One target lysine stood out at this site, with three consecutive residues of the starting nanobody's CDR3 gathered around it. The target was a HEAT repeat domain-containing protein from an unclassified Bacillus. Nothing was tested at the bench: all structures and binding effects were computed.

Target sequence: MKKEILPVLLDVLKTDNILAIREVIDAIGFMCFYQKLHSSHQIIDALLLYLKTNFKDEVTRWKLVRAFESFNDINVIHTLLDIEKNDDQPIIRNEAKRSLGIINSRTGN

Starting nanobody: QVQLQESGGGLVQAGGSLRLSCAASGRDIGISGAGWYRQAPGKERELVATISEDDGTDYADSVRGRFTIARDNAKNTVYLQMNSLNPEDTAVYYCNALVRYRGDGRKDFYWGQGTQVTVSS

Numbering ran sequentially along each chain, not by an antibody scheme. That lysine, Lys14, met binder Lys107, Asp108 and Phe109. Elsewhere on the mostly helical site, CDR2 faced target Lys52, Thr53 and Lys56, while the framework reached target Asp45, Ile74 and Asn75. All mutations were in the binder.

Step 1 put asparagine in place of Gly33, threonine in place of Ser52, isoleucine in place of Arg106 and serine in place of Lys107. The first two had bordered target Thr53 and the others target Lys14, with Lys107 also salt-bridging target Asp16. The set was predicted to impair binding severely. No reliable pose emerged, perhaps partly because that charge pair was removed.

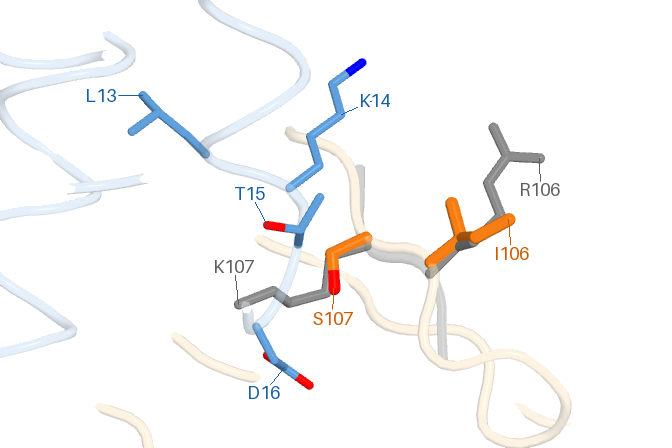
Serine in place of Lys107 and isoleucine in place of Arg106 (old side chains gray, new orange), with target Lys14 and Asp16 (blue). Throughout, dashed lines are the polar contacts of just the one model drawn; the description keeps to bonds found in a majority of the models.

Step 2 tried arginine in place of Gly35, glycine in place of Thr50, isoleucine in place of Ala97 and glycine in place of Lys107. Gly35 and Ala97 had grazed target Leu49, Thr50 had rested on target Lys52, and Lys107 had held target Lys14 and Asp16. The modelled interaction got weaker. The nanobody docked differently, its Arg35 engaging target Glu58, Gln89 and Ile91, possibly because arginine did not fit the original interface.

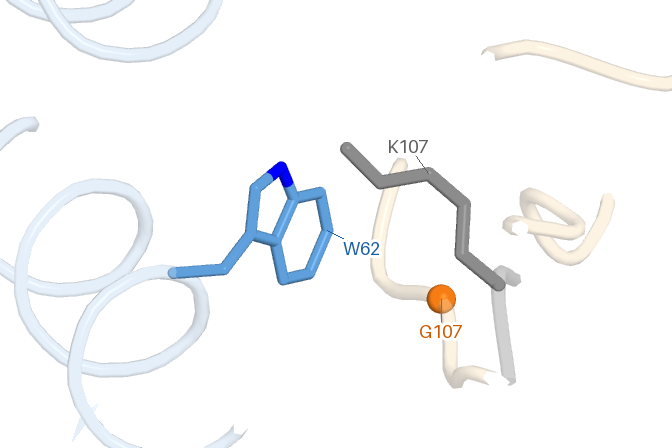
Glycine in place of Lys107, with target Trp62.

Step 3 introduced asparagine in place of Ala34 and valine in place of Asn96, both near target Leu49, plus tryptophan in place of Arg106 and tyrosine in place of Lys107, both by target Lys14. A much weaker binder was expected. Its placement was uncertain; losing positive charge near target Asp16 may have contributed.

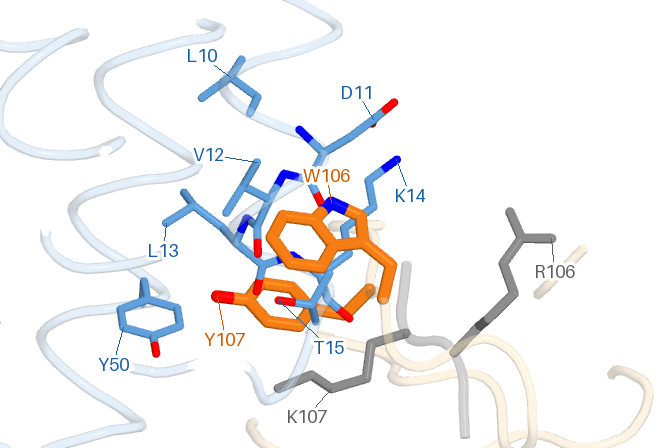
Tryptophan in place of Arg106 and tyrosine in place of Lys107, with target Lys14 and Thr15.

Step 4 placed aspartate at Thr50 and glutamine at Asp58, which had respectively packed against and salt-bridged target Lys52. The pair was expected to reduce affinity sharply. No dependable complex formed, suggesting that the negative charge could not simply be relocated.

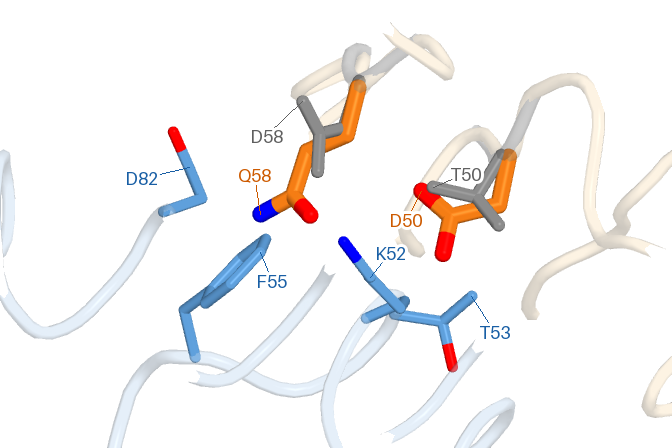
Aspartate in place of Thr50 and glutamine in place of Asp58, with target Lys52 and Asp82.

Step 5 put alanine in place of Gly33 and arginine in place of Ile51, both marginal neighbours of target Thr53. The modelled interaction became far weaker, with no settled pose. Such faint contacts did not explain the result.

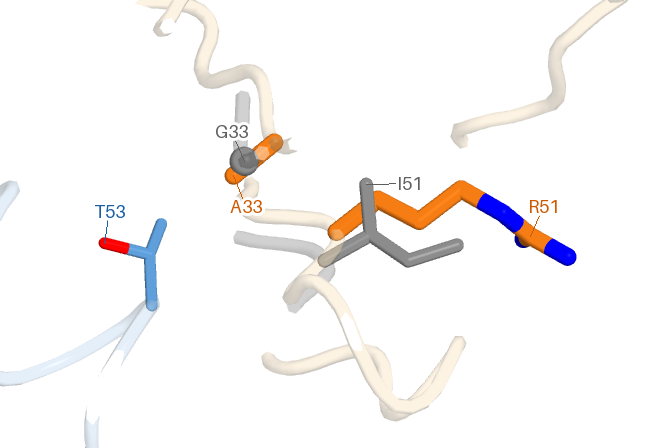
Alanine in place of Gly33 and arginine in place of Ile51, with target Thr53.

Step 6 combined lysine in place of Ala34, glutamine in place of Ser52, tyrosine in place of Asp54 and leucine in place of Lys107. The first two had adjoined target Thr53; the others had salt-bridged target Lys56 and Asp16, respectively. Binding was predicted to be greatly impaired. Docking became unreliable, plausibly through losing both bridges.

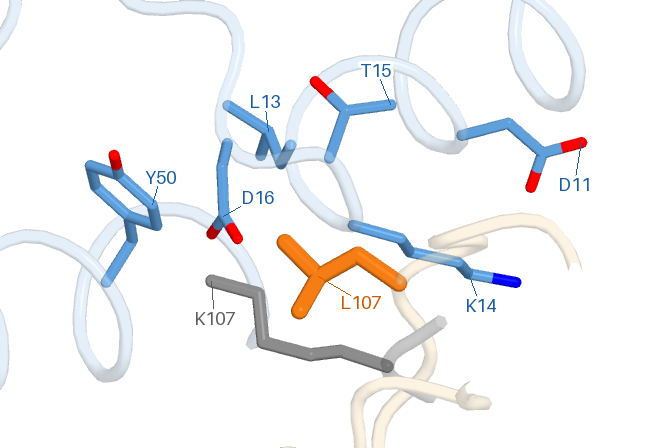
Leucine in place of Lys107, with target Lys14 and Asp16.

Step 7 tested isoleucine in place of Asp58, the partner of target Lys52, and alanine in place of Leu98, which had brushed target Leu49 and Asn54. Expected affinity fell steeply and the pose was unresolved. As in step 4, the target lysine had lost its original carboxylate partner, a possible cause.

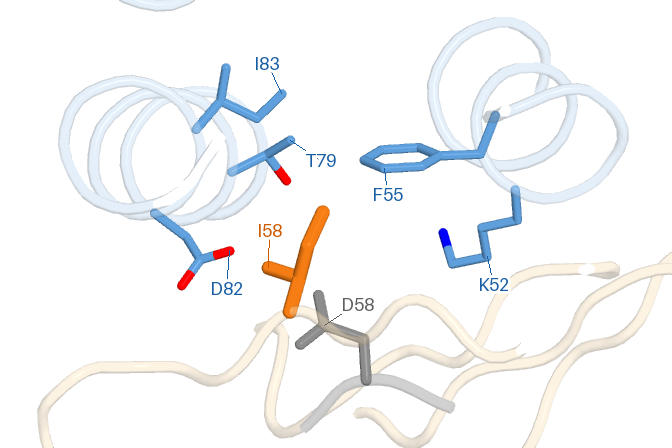
Isoleucine in place of Asp58, with target Lys52 and Asp82.

Step 8 used arginine in place of Thr50, tyrosine in place of Ser52, alanine in place of Asp54 and methionine in place of Phe109. The CDR2 trio had met target Lys52, Thr53 and Lys56, while Phe109 had covered target Lys14, Ala46 and Leu49. This was expected to be a far weaker binder. It found no clear position, perhaps because a more positive CDR2 faced two lysines.

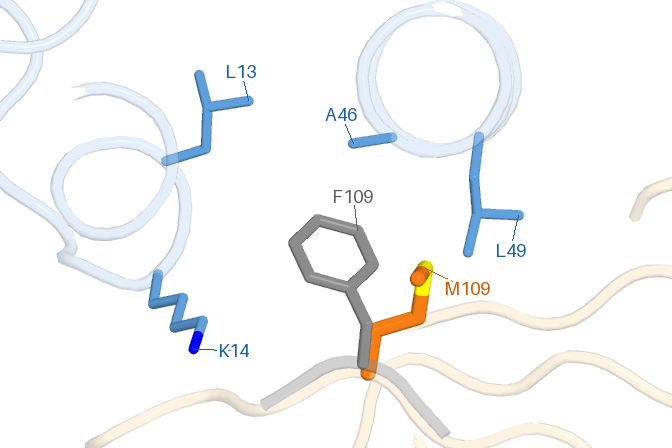
Methionine in place of Phe109, with target Lys14, Ala46 and Leu49.

Step 9 brought tyrosine in place of Gly33, beside target Thr53, and phenylalanine in place of Lys107, against target Lys14 and Asp16. These were predicted to impair binding heavily. With no trustworthy pose, crowding and the missing charge both remained possible explanations.

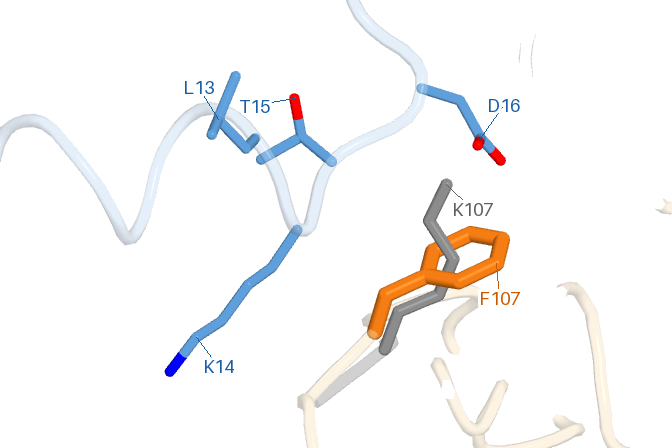
Phenylalanine in place of Lys107, with target Lys14 and Asp16.

Step 10, still from the starting design, put leucine in place of Ala34 and tyrosine in place of Glu53. Both had skimmed target Thr53, and Ala34 also target Leu49. The pair was predicted to improve binding and was carried forward as the best design so far. Leu34 remained peripheral, but Tyr53 lay against target Lys56, and binder Lys107 gained a hydrogen bond to the backbone of target Thr15. An aromatic ring can cover lysine's hydrocarbon stem, which may have helped, although neither mutation was tested alone.

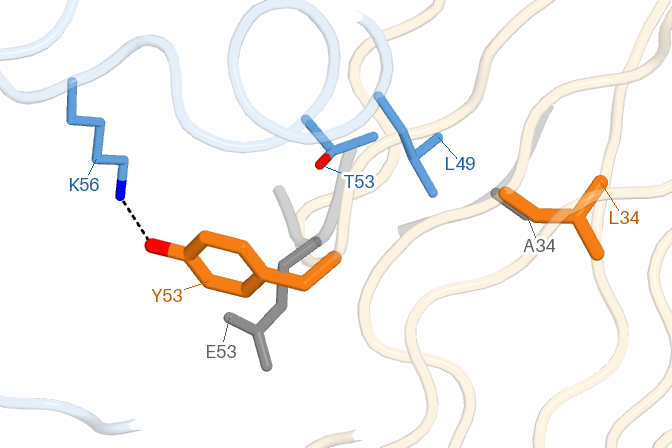
Leucine in place of Ala34 and tyrosine in place of Glu53, with target Leu49, Thr53 and Lys56.

Step 11 tried valine in place of Gly33, near target Leu49 and Thr53, and phenylalanine in place of Tyr53, on target Lys56. The modelled interaction got much weaker and lacked a credible pose. Since the ring survived, suspicion fell on valine's bulk or the missing hydroxyl.

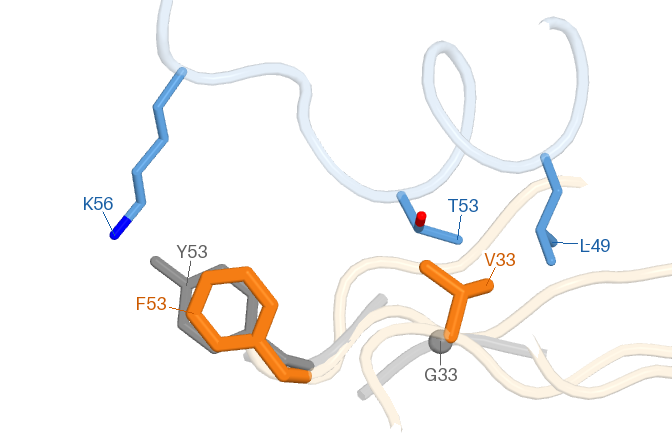
Valine in place of Gly33 and phenylalanine in place of Tyr53, with target Leu49, Thr53 and Lys56.

Step 12 introduced proline in place of Gly33, isoleucine in place of Leu34, serine in place of Thr50 and tryptophan in place of Leu98. Thr50 had leaned on target Lys52; the rest had lightly contacted target Leu49. A large reduction in affinity was expected. No convincing complex appeared, and proline may have distorted CDR1.

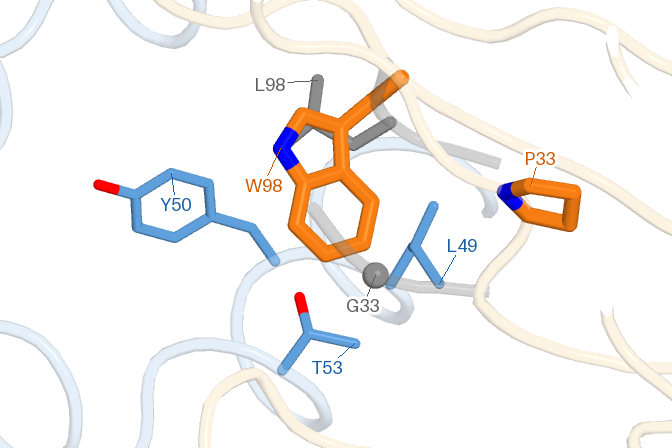
Proline in place of Gly33 and tryptophan in place of Leu98, with target Leu49, Tyr50 and Thr53.

Step 13 put leucine in place of Gly33 and tyrosines in place of Leu34 and Ser52, all around target Thr53, plus glutamate in place of Asp108, which had salt-bridged target Lys14. Predicted binding suffered badly. The pose was undefined, possibly from excess bulk around one threonine.

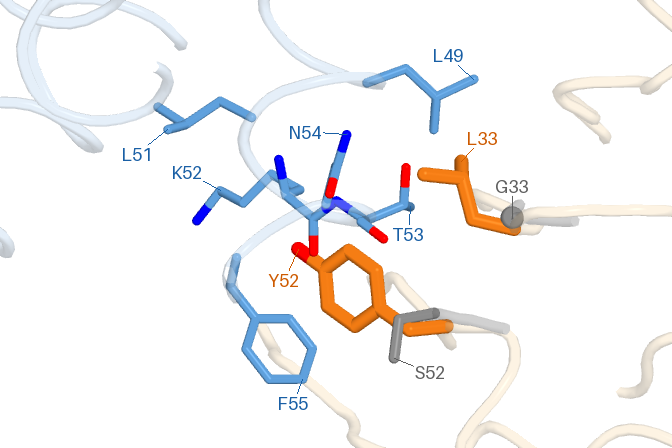
Leucine in place of Gly33 and tyrosine in place of Ser52, with target Leu49, Thr53 and Phe55.

Step 14 combined threonine in place of Tyr53, arginine in place of Gly56, phenylalanine in place of Tyr101 and threonine in place of Asp104. Only Tyr53 had kept a consistent contact, with target Lys56. The set was expected to enhance affinity, and all four joined the best design so far. Binder Thr53 hydrogen-bonded to the backbone of target Thr53 through both backbone and side chain, Arg56 rested on target Phe55, and binder Arg106 settled against target Lys14. Phe101 and Thr104 made no lasting contact, so the CDR2 pair seemed the likelier contributors, though unproven.

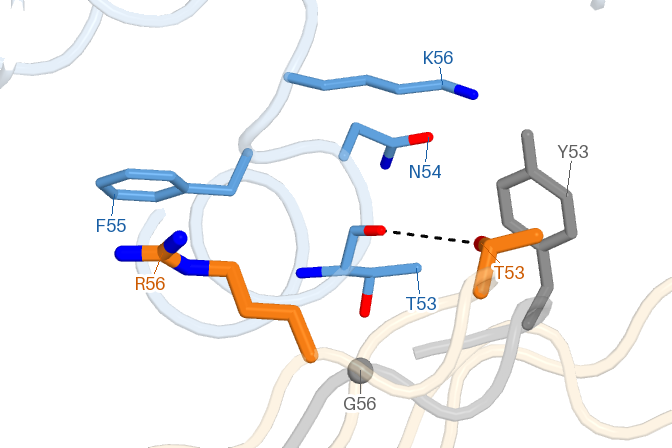
Threonine in place of Tyr53 and arginine in place of Gly56, with target Thr53, Phe55 and Lys56.

Step 15 tested phenylalanine in place of Leu34, loosely against target Leu49 and Thr53, and valine in place of binder Thr53, which had bonded to the target backbone. The modelled interaction weakened greatly. Phe34 stayed marginal, Val53 disengaged, and packing was lost at binder Glu44, Leu47 and Arg106. Valine resembles threonine without its hydroxyl, so the lost hydrogen bonds were a plausible cause.

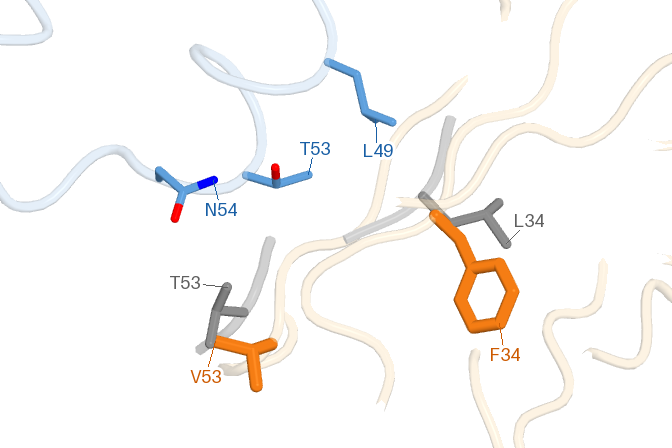
Phenylalanine in place of Leu34 and valine in place of binder Thr53, with target Leu49 and Thr53.

Step 16 used tyrosine in place of Gly33, glutamine in place of Thr50, aspartate in place of Ser52 and serine in place of Arg100. The first three had lined target Leu49, Lys52 and Thr53; Arg100 had just reached target Asp16. The variant was expected to be a much weaker binder. Without a firm pose, the cause stayed unclear.

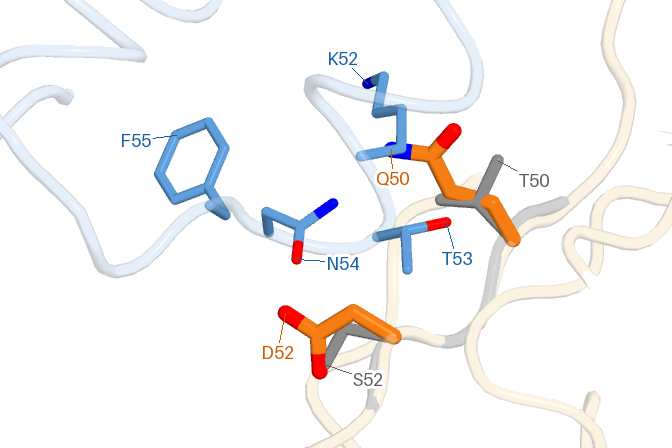
Glutamine in place of Thr50 and aspartate in place of Ser52, with target Lys52 and Thr53.

Step 17 put isoleucines in place of Ser52, against target Thr53, and Asn96, faintly touching target Asp45 and Leu49. They were predicted to impair binding strongly. Yet Ile52 packed against target Lys52, Thr53 and Phe55, Ile96 against target Asp45 and Leu49, and binder Tyr37 hydrogen-bonded to target Asp45. Binder Thr53 lost its side-chain hydrogen bond and binder Leu47 left target Leu48, suggesting that the added bulk displaced more useful contacts.

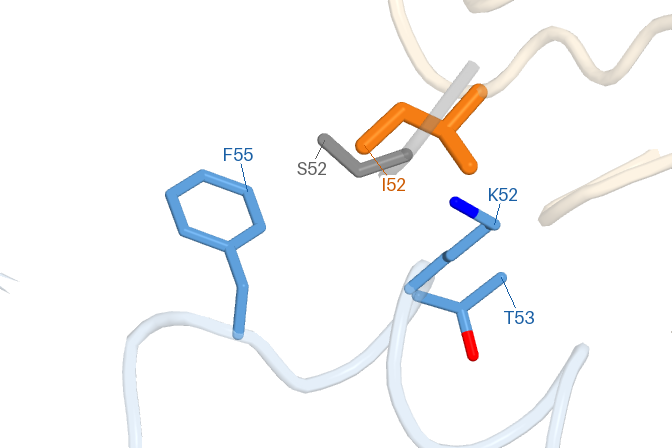
Isoleucine in place of Ser52, with target Lys52, Thr53 and Phe55.

Step 18 tried serine in place of Gly33, close to target Leu49 and Thr53, and tyrosine in place of Gly105, which had no regular partner. Expected affinity dropped sharply, leaving no secure pose. Either loop may have needed glycine's backbone freedom.

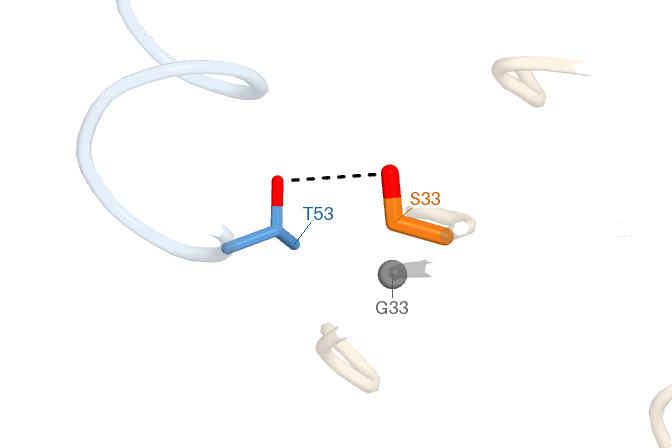
Serine in place of Gly33, with target Thr53.

The best design overall came from step 14 and was expected to be a far stronger binder than the start. It carried Leu34, Thr53, Arg56, Phe101 and Thr104.

Final nanobody: QVQLQESGGGLVQAGGSLRLSCAASGRDIGISGLGWYRQAPGKERELVATISTDDRTDYADSVRGRFTIARDNAKNTVYLQMNSLNPEDTAVYYCNALVRFRGTGRKDFYWGQGTQVTVSS

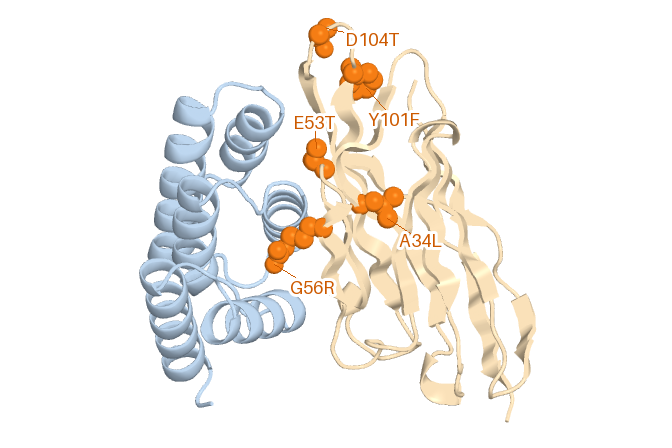
The final complex, with the target pale blue, the binder pale orange and side chains differing from the start as orange spheres.

The predictions favored a CDR2 with small hydroxyl side chains at Thr50, Ser52 and Thr53, along with Arg56 against target Phe55 and acidic Asp58 opposite target Lys52. In CDR3, they favored Arg106, Lys107 and Asp108 around target Lys14, with hydrophobic Leu98 on target Tyr50 and Thr53, and Phe109 on target Ala46 and Leu49. Framework Glu44, Arg45, Leu47 and Trp111 also carried the interface but were never varied.

The predictions disfavored replacing binder Gly33, enlarging Ser52, or removing the charge of Asp58 or Lys107, although each such mutation came with others. Overall, they favored preserved charge pairs and hydrogen bonds to the target backbone over simply adding hydrophobic bulk.